Side-chain requirements of an antibody Fv against the terminase large subunit ATPase domain

This site on the ATPase domain of the terminase large subunit poses a mixed chemical problem: acidic and basic side chains, which need polar partners, lie among aromatic and aliphatic ones, which need cover from water. All structures and binding outcomes described here come from computation rather than experiment.

Target sequence: MITAVIAQTQYEAQQLAHHLGVETPLIFAAGCNPATFEGLRVERVFIHADTEIPEDLMSTIYGTALKTRPRGAPILRVWVRPVG

Starting Fv: VH: QVQLQQSDAELVKPGASVKISCKASGYTYKYYTIHWVKQKPEQGLEWIGYIRIGSGAAKYNEKFKGKATLTADKSSSTAYMQLNSLTSEDSAVYFCKMGLFYYWGQGTTLTVSS VL: DIVMTQSQKFMSTSLGNRVSVTCKASQNIYEELAWFQQKPGQSPKTLIYSGSTRFSGVPDRFTGSGSGTDFTLTINNVQSEDLAEYFCQQSIKSPYTFGGGTKLEIK

In silico complex, binder last:
């Protein structure tokens, strides 16, 4: 499953992908050029819940993800849950 | 379990400053923010700003620039909000919140009384 | 700044009923909306994030719906412990503004 993982920094996105067990993630920082995201075929998007996404990138994410997913494949705010 | 423990209620005079703390415990992931929220009696909630615990980077609601200063001590997982030049309009309950929606602190009541 | 409007300040219902709390954003916020519950004398608690995702431990009688500008929190089978004020908050861009709140009374 092609999964984009977005966090405040590239490193944080890599760490989040590892924590969530995403096997082959596409990694993005919140500060990336929106064009980097355009044209990608992603099946879901994970955005770390504590990430502030600039408006132009958010618009691009929604435009790209909604068009490439068959039934509104999710764009989700995700967070690392505490485990007891 | 995750807890945000805030410092005790404050009663202060106009013109003073106060520093409210918010200590996070029970959360082991190091990438998160602490948000601060103001609630006056019979009024809604106002977002003050956030601080990123790891980096110390802060962002403010323009309405609270100059009033609030956000800092953090990442080694103790504690965020602080300092409120300056206090007036009766600053009397409120102040909450810290982990992330955009994770957990809320218990609130700190600030009373500014002449 | 994005204005979040909860048009109903007060709502009254009976035990077991279904009630809907609405929240309207002044511009498109996609699904970047959370719902919080604040019982009298308590701090807020998270019910819903991302428009429709229930937070851990929240009963399934709480559901969130909507996208874009119009959002609804639906409480099915209202219980006495649902006596609270309900707030929405957008999470698309700072300042992360709240709705004015809706107080639910159980008669």
């Amino acid at each position: 499953m092609i999964t984009a993982v977005i966090a405040q920094t590239q490193y944080e996105a890599q760490q989040l992908a590892h924590h969530l067990g995403v096997e082959t993630p596409l990694i993005f920082a919140a500060g990336c050029n929106p064009a980097t995201f355009e044209g990608l075929r992603v099946e879901r998007v994970f955005i770390h819940a504590d990430t502030e996404i600039p408006e132009d990138l958010m618009s691009t994410i929604y435009g790209t993800a909604l068009k490439t997913r068959p039934r509104g494949a999710p764009i989700l705010r995700v967070w690392v849950r505490p485990v007891g | 379990q995750v807890q945000l423990q805030q410092s005790d209620a404050e009663l202060v005079k106009p013109g003073a400053s106060v520093k409210i703390s918010c200590k996070a415990s029970g959360y082991t992931y190091k990438y998160y923010t602490i948000h601060w929220v103001k609630q006056k009696p019979e009024q809604g909630l106002e977002w003050i700003g956030y601080i990123r615990i790891g980096s110390g980077a802060a962002k403010y609601n323009e309405k609270f620039k100059g009033k609030a200063t956000l800092t953090a001590d990442k080694s103790s997982s504690t965020a602080y909000m300092q409120l300056n030049s206090l007036t009766s309009e600053d009397s409120a309950v102040y909450f810290c919140k982990m992330g955009l929606f994770y957990y809320w602190g218990q609130g700190t009541t600030l009373t500014v009384s002449s | 700044d994005i204005v979040m409007t909860q048009s109903q300040k007060f709502m009254s219902t009976s035990l077991g009923n279904r009630v809907s709390v609405t929240c309207k954003a002044s511009q498109n916020i996609y699904e970047e909306l959370a719902w919080f519950q604040q019982k009298p004398g308590q701090s807020p608690k998270t019910l819903i994030y991302s428009g429709s995702t229930r937070f851990s431990g929240v009963p399934d009688r709480f559901t969130g719906s909507g996208s874009g500008t119009d959002f609804t929190l639906t409480i099915n089978n209202v219980q006495s412990e649902d006596l609270a004020e309900y707030f929405c908050q957008q999470s698309i861009k700072s300042p992360y503004t709240f709705g004015g709140g809706t107080k639910l009374e159980i008669k």

Binder residues carry H: or L: for the heavy or light chain and are numbered sequentially along each; unprefixed residues belong to the target. The site spans helices (including Tyr11, Glu12, Met58 and Tyr62), strand residues (His48, Arg77) and loops (including Asp50, Glu52 and Trp79 to Pro82). Each variant is built on and compared with the incumbent, the best design so far, initially the starting Fv.

The first variant is H:p.Phe101Tyr + L:p.Tyr30Arg. H:Phe101, in CDR-H3, packs against Ala49 and Trp79, while L:Tyr30, in CDR-L1, covers Met58 and Tyr62. This binder is predicted to underperform the incumbent by a wide margin. H:Tyr101 loses Trp79, and L:Arg30 hydrogen-bonds to Ser59 but leaves Met58, as does L:Ile92. Both mutations add polarity at the apparent expense of nonpolar packing.

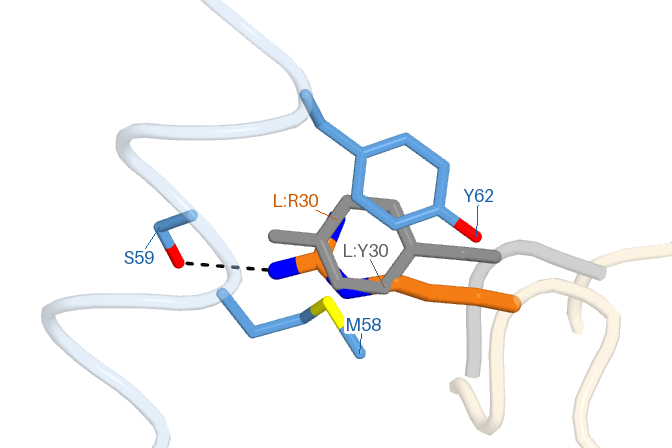
L:p.Tyr30Arg beside Met58, Ser59 and Tyr62, with the old side chain gray, the new one orange and target residues blue. These views use one predicted model apiece and draw its polar contacts as dashes; the text follows the consensus of the predictions, so the two can differ.

In L:p.Phe55Ile + L:p.Tyr96Asn, the outgoing CDR-L2 phenylalanine lies against Trp79, and the CDR-L3 tyrosine both touches and hydrogen-bonds to Glu52. The variant is expected to stick to the target far worse than the incumbent. Neither replacement keeps a steady contact, probably because the smaller side chains cannot reach their partners.

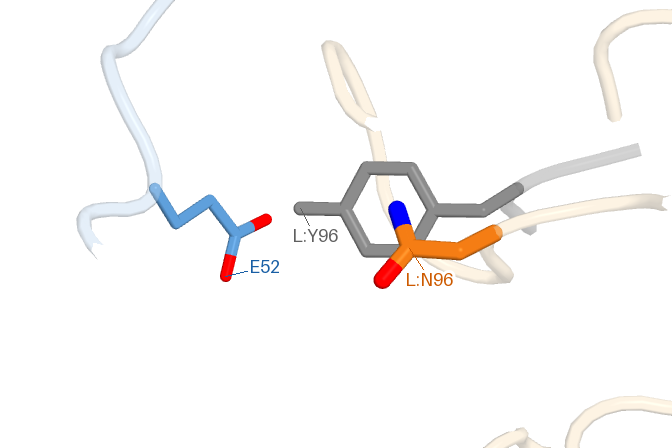
L:p.Tyr96Asn with Glu52.

H:p.Tyr29Ile replaces a CDR-H1 ring resting on Val80. The computed binding outlook is strongly negative. Isoleucine meets Pro82 instead, H:Tyr27 loses its hold on Val80, and H:Tyr31 leaves Tyr11. Hydrophobicity alone seems insufficient; the ring may position the whole loop.

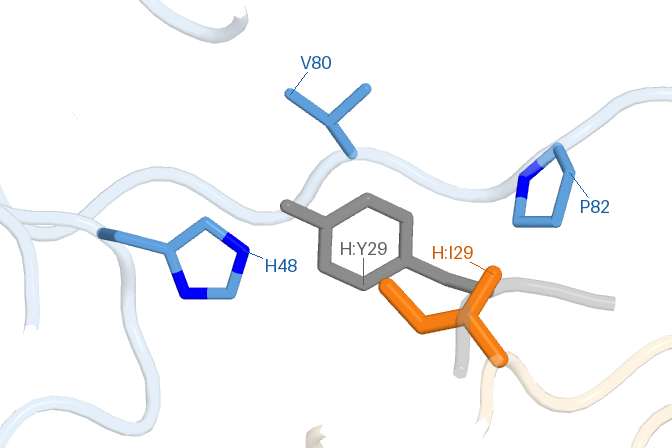
H:p.Tyr29Ile near His48, Val80 and Pro82, with the old binder laid onto the new pose.

H:p.Tyr31Leu + L:p.Ser50Asp changes a CDR-H1 tyrosine lying across Tyr11, Glu12 and Gln15, and a CDR-L2 serine that grazes Arg77. The mutations are predicted to compromise affinity severely. L:Asp50 packs against Arg77 and hydrogen-bonds to its backbone, but H:Leu31 misses Tyr11. Lost aromatic contact or the cost of desolvating aspartate could be responsible.

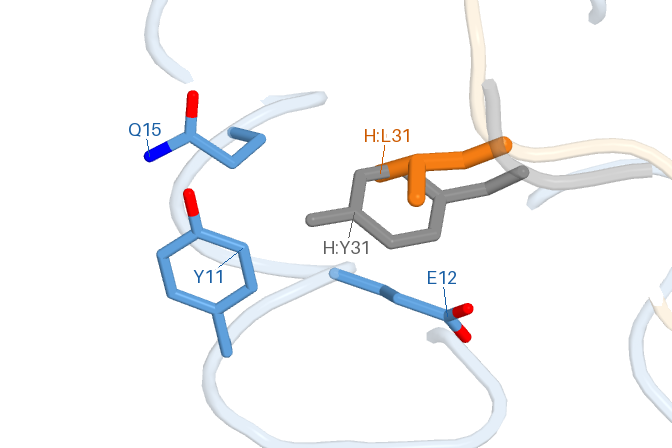
H:p.Tyr31Leu with Tyr11, Glu12 and Gln15.

Next is H:p.Tyr102Asp + L:p.Glu32Pro. The CDR-H3 tyrosine contacts Ala49 and Trp79, and the CDR-L1 glutamate forms a salt bridge with Arg77. Modelled affinity is greatly diminished versus the incumbent. H:Asp102 pairs with Arg81, but proline offers Arg77 nothing, and H:Tyr103 and L:Phe55 both leave Trp79. The new ion pair apparently cannot repay these losses.

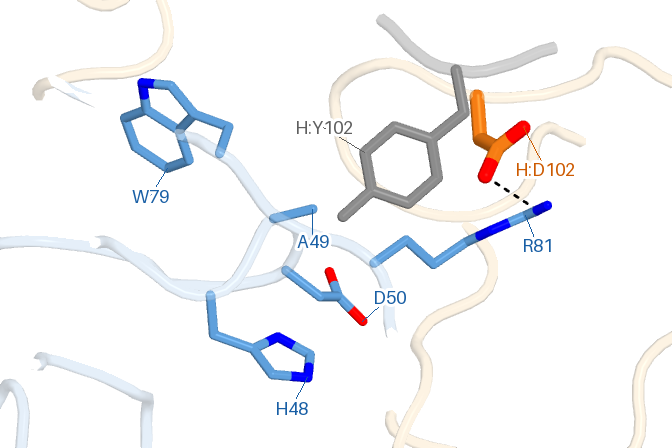
H:p.Tyr102Asp near Ala49, Asp50, Trp79 and Arg81.

L:p.Glu31Gln neutralizes a CDR-L1 residue that hydrogen-bonds to Tyr62. This binder is predicted to outperform the incumbent and takes its place. Glutamine only brushes Tyr62, and the backbone hydrogen bond from H:Leu100 to Asp50 disappears, so contacts do not explain the gain. Shedding a negative charge while facing an acid-rich site may help.

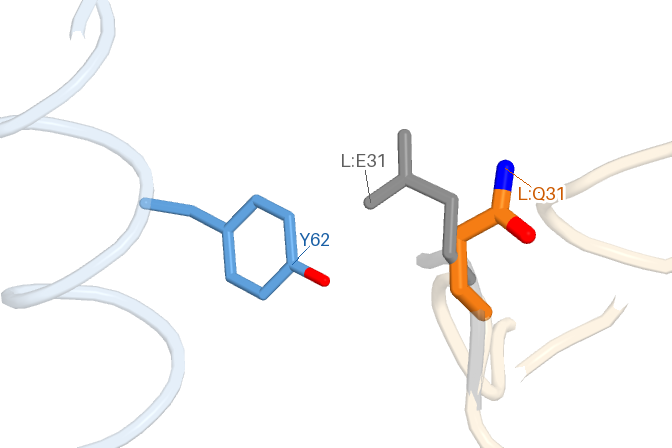
L:p.Glu31Gln beside Tyr62.

H:p.Tyr102Arg + L:p.Ile92Leu alters the tyrosine on Ala49 and Trp79 together with a CDR-L3 isoleucine on Met58. The variant is expected to bind better than the incumbent, and both mutations are carried forward. H:Arg102 forms a salt bridge with Asp50 while still packing against Trp79, and L:Leu92 keeps Met58. Framework residue L:Tyr49 now engages Arg77 and Trp79. Arginine plausibly suits a spot where a carboxylate adjoins an indole, although its contribution is not separated from that of leucine.

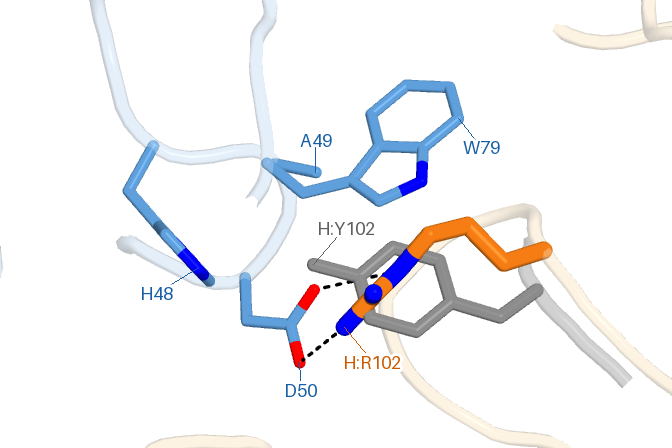
H:p.Tyr102Arg with Ala49, Asp50 and Trp79.

H:p.Arg102Gly + L:p.Glu32Asp removes that arginine from Asp50 and Trp79 and shortens the glutamate that now touches Met58 as well as pairing with Arg77. The predicted effect on binding is strongly unfavorable. Glycine makes no steady contact, and aspartate keeps the salt bridge but loses Met58. Either loss of reach could matter.

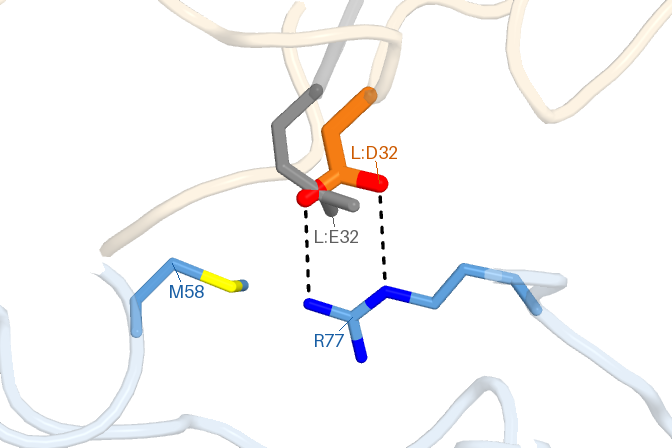
L:p.Glu32Asp with Met58 and Arg77.

In L:p.Gln31Arg + L:p.Tyr96Phe, the glutamine being replaced skims Tyr62 and the tyrosine hydrogen-bonds to Glu52. The mutations are predicted to leave affinity about unchanged, and the incumbent stays. L:Arg31 remains peripheral, while L:Phe96 still packs against Glu52, which gains hydrogen bonds from H:Tyr50 and L:Ser94. The hydroxyl seems dispensable when neighbors can substitute.

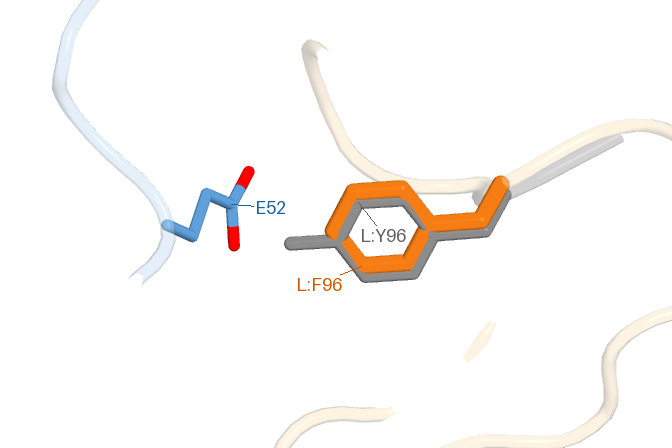
L:p.Tyr96Phe beside Glu52.

H:p.Tyr27Arg + L:p.Tyr96Asp exchanges the same partner of Glu52, along with a CDR-H1 tyrosine that covers Val80 and Pro82 and hydrogen-bonds to the Val80 backbone. Computed affinity falls far below that of the incumbent. No reliable binding pose emerges, so any explanation is tentative: aspartate may repel Glu52, and arginine may fit poorly on a nonpolar patch.

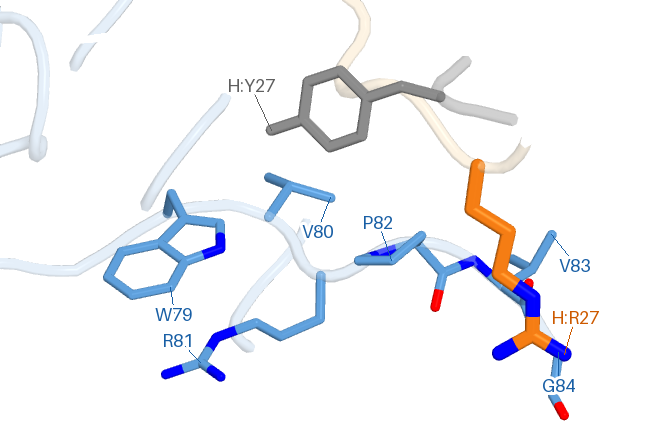
H:p.Tyr27Arg near Trp79, Val80, Arg81 and Pro82, with the variant laid onto the earlier design's pose.

H:p.Tyr31Trp + H:p.Arg52Lys enlarges the ring on Tyr11, Glu12 and Gln15 and replaces a CDR-H2 arginine that hydrogen-bonds to Gln8 and the Asp50 backbone. This binder is predicted to roughly match the incumbent, which is kept. Tryptophan preserves the helix contacts, including the one leucine missed, and lysine trades the hydrogen bonds for a salt bridge with Glu12. Conserving aromatic character and positive charge appears sufficient here.

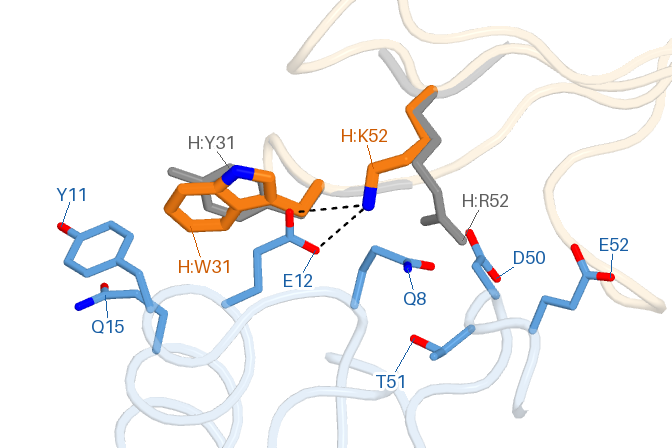
H:p.Tyr31Trp + H:p.Arg52Lys with Gln8, Tyr11, Glu12, Gln15 and Asp50.

H:p.Tyr32Gly deletes a CDR-H1 side chain at a position only marginally touching Asp50. The variant is expected to hold the target less well than the incumbent. Glycine is equally marginal, but H:Tyr27 loses its packing on Val80, and H:Arg52 gives up Gln8 and Asp50 for Glu12. The tyrosine probably supports neighboring residues, or glycine makes the loop too flexible.

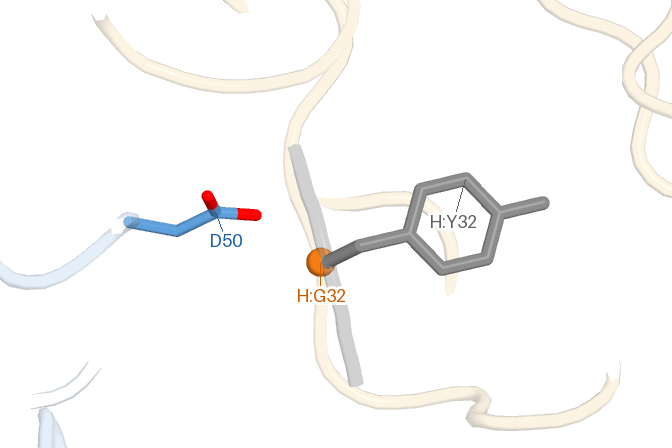
H:p.Tyr32Gly near Asp50.

H:p.Leu100Thr + L:p.Tyr96Trp changes a CDR-H3 leucine loosely bordering Ala49, Asp50, Thr51 and Arg77, and the tyrosine on Glu52. The modelled binding outlook is about neutral, and neither mutation is adopted. Threonine just brushes Ala49; tryptophan packs against Glu52 while L:Ser94 supplies a hydrogen bond. As with phenylalanine, a ring at L:96 seems to be enough.

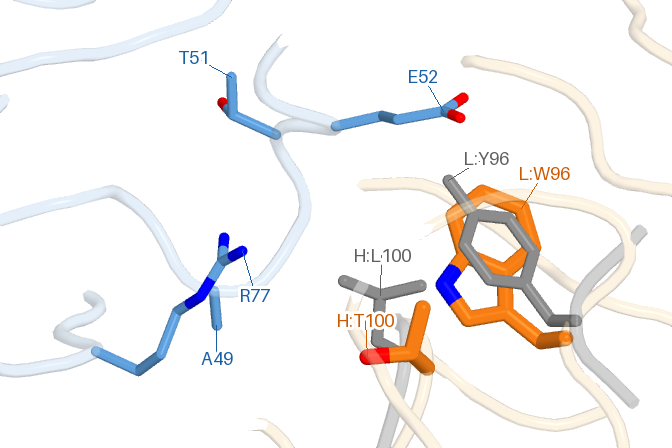
H:p.Leu100Thr + L:p.Tyr96Trp with Ala49, Thr51, Glu52 and Arg77.

H:p.Tyr29Gly + L:p.Tyr30Arg replaces the heavy-chain ring, which in the incumbent spans His19 and Val80, and the light-chain ring on Met58 and Tyr62. The pair is predicted to weaken binding drastically. The complex cannot be placed with confidence, leaving no contacts to interpret. Stripping aromatic cover from separate patches at once is a plausible cause.

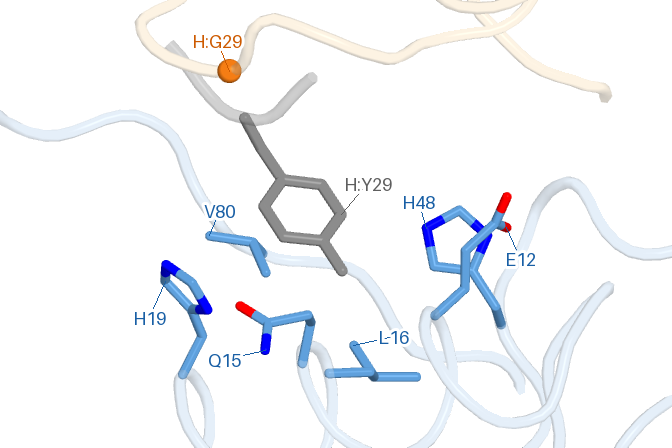
H:p.Tyr29Gly near Gln15, Leu16, His19 and Val80, with the variant laid onto the earlier design's pose.

H:p.Tyr29Ser + H:p.Arg102Tyr again alters the residue on His19 and Val80, and reverts the arginine on Asp50 and Trp79. Expected affinity is much reduced relative to the incumbent. H:Tyr102 returns to Ala49 and Trp79 without the salt bridge. H:Ser29 shifts to Pro82 and H:Tyr27 lets go of Val80, echoing the isoleucine variant and suggesting the same loop displacement.

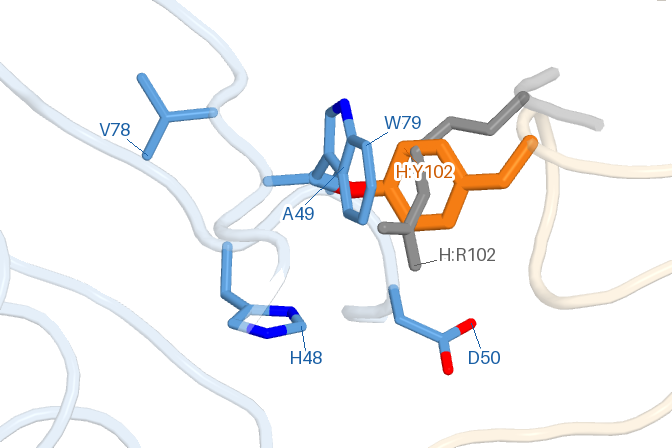
H:p.Arg102Tyr with Ala49, Asp50 and Trp79.

In H:p.Arg102His + L:p.Phe55Tyr, both outgoing residues pack against Trp79, and the arginine also pairs with Asp50. This binder is predicted to fall far short of the incumbent. Histidine, shorter and mostly neutral, keeps Trp79 but not the salt bridge. L:Tyr55 hardly reaches Trp79, and H:Phe101 and L:Tyr49 leave it. Other tyrosines move in, apparently without compensating.

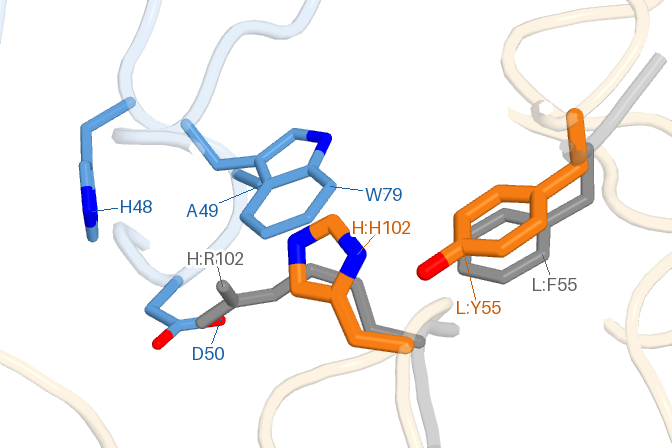
H:p.Arg102His + L:p.Phe55Tyr around Asp50 and Trp79.

H:p.Phe101Asn + L:p.Tyr30Phe changes the ring now contacting Ala49, Arg77 and Trp79, and removes the hydroxyl from the ring on Met58 and Tyr62. The variant is expected to bind less tightly than the incumbent. L:Phe30 keeps its partners and adds Ser59, whereas H:Asn101 loses Trp79 and only grazes the others. That makes asparagine the likelier cause, though it is not tested alone.

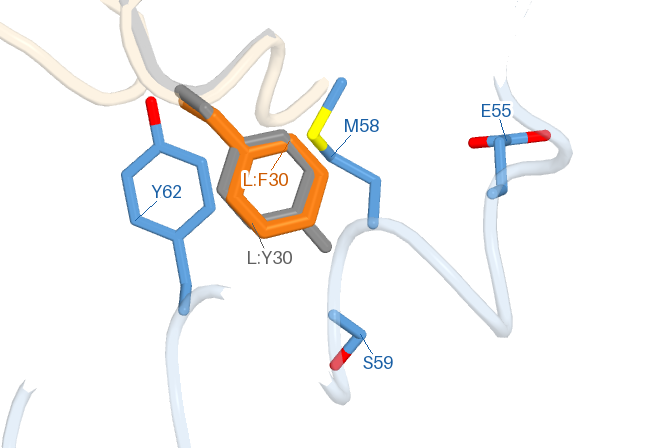
L:p.Tyr30Phe with Met58, Ser59 and Tyr62.

H:p.Arg102Gly + L:p.Leu92Phe removes the side chain linking Asp50 and Trp79 and enlarges the leucine on Met58. The computed outlook for binding is very poor. L:Phe92 adds contact with Glu55, but glycine scarcely meets Trp79, and CDR-H1 loses packing on His19 and Val80. Both glycine variants at H:102 fare badly with different partner mutations, which points toward the missing arginine.

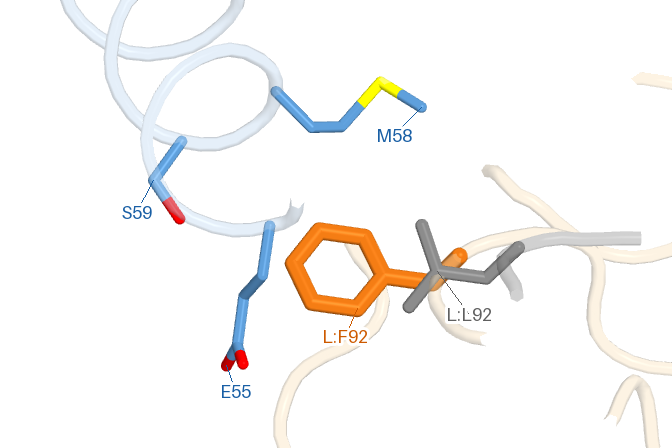
L:p.Leu92Phe with Glu55, Met58 and Ser59.

The best design overall carries H:p.Tyr102Arg + L:p.Glu31Gln + L:p.Ile92Leu. It is predicted to bind far better than the starting Fv, with a confidently modelled interface.

Final Fv: VH: QVQLQQSDAELVKPGASVKISCKASGYTYKYYTIHWVKQKPEQGLEWIGYIRIGSGAAKYNEKFKGKATLTADKSSSTAYMQLNSLTSEDSAVYFCKMGLFRYWGQGTTLTVSS VL: DIVMTQSQKFMSTSLGNRVSVTCKASQNIYQELAWFQQKPGQSPKTLIYSGSTRFSGVPDRFTGSGSGTDFTLTINNVQSEDLAEYFCQQSLKSPYTFGGGTKLEIK

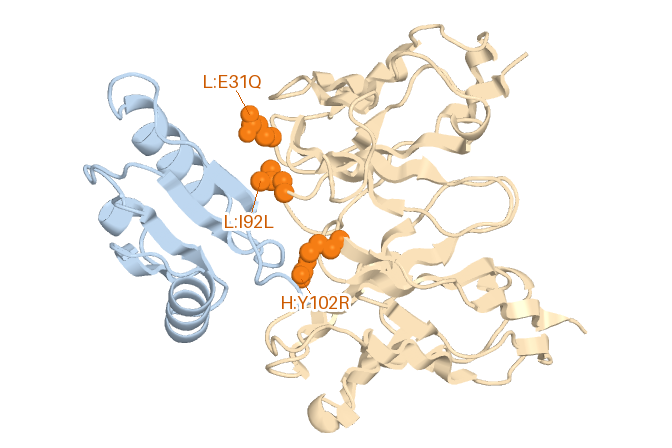
The final complex, with the target pale blue, the binder pale orange and side chains that differ from the start as orange spheres.

The predictions favor aromatic cover across this site: tyrosines at H:27 and H:29 over Val80, Pro82 and His19, supported by H:Tyr32; tyrosine or tryptophan at H:31 against Tyr11; and phenylalanines at H:101 and L:55 around Trp79. They also favor a ring at L:30 over Met58 and Tyr62, leucine at L:92 beside Met58, and tyrosine, phenylalanine or tryptophan at L:96 against Glu52.

Charges are favored where they meet a partner: arginine at H:102 for Asp50 and Trp79, glutamate at L:32 for Arg77, and arginine or lysine at H:52. Contacts from H:Thr33 to Asp50, H:Lys59 to Glu52 and L:Lys93 to Glu55 persist but are untested. At L:31, glutamine is preferred to glutamate. The predictions argue against shrinking the interface rings, adding hydroxyls to the phenylalanines around Trp79, placing glycine in these heavy-chain loops, or trading established packing for a new polar contact. Because most mutations come in pairs, these preferences are firmest at H:29, H:32 and L:31, where single mutations isolate the effect.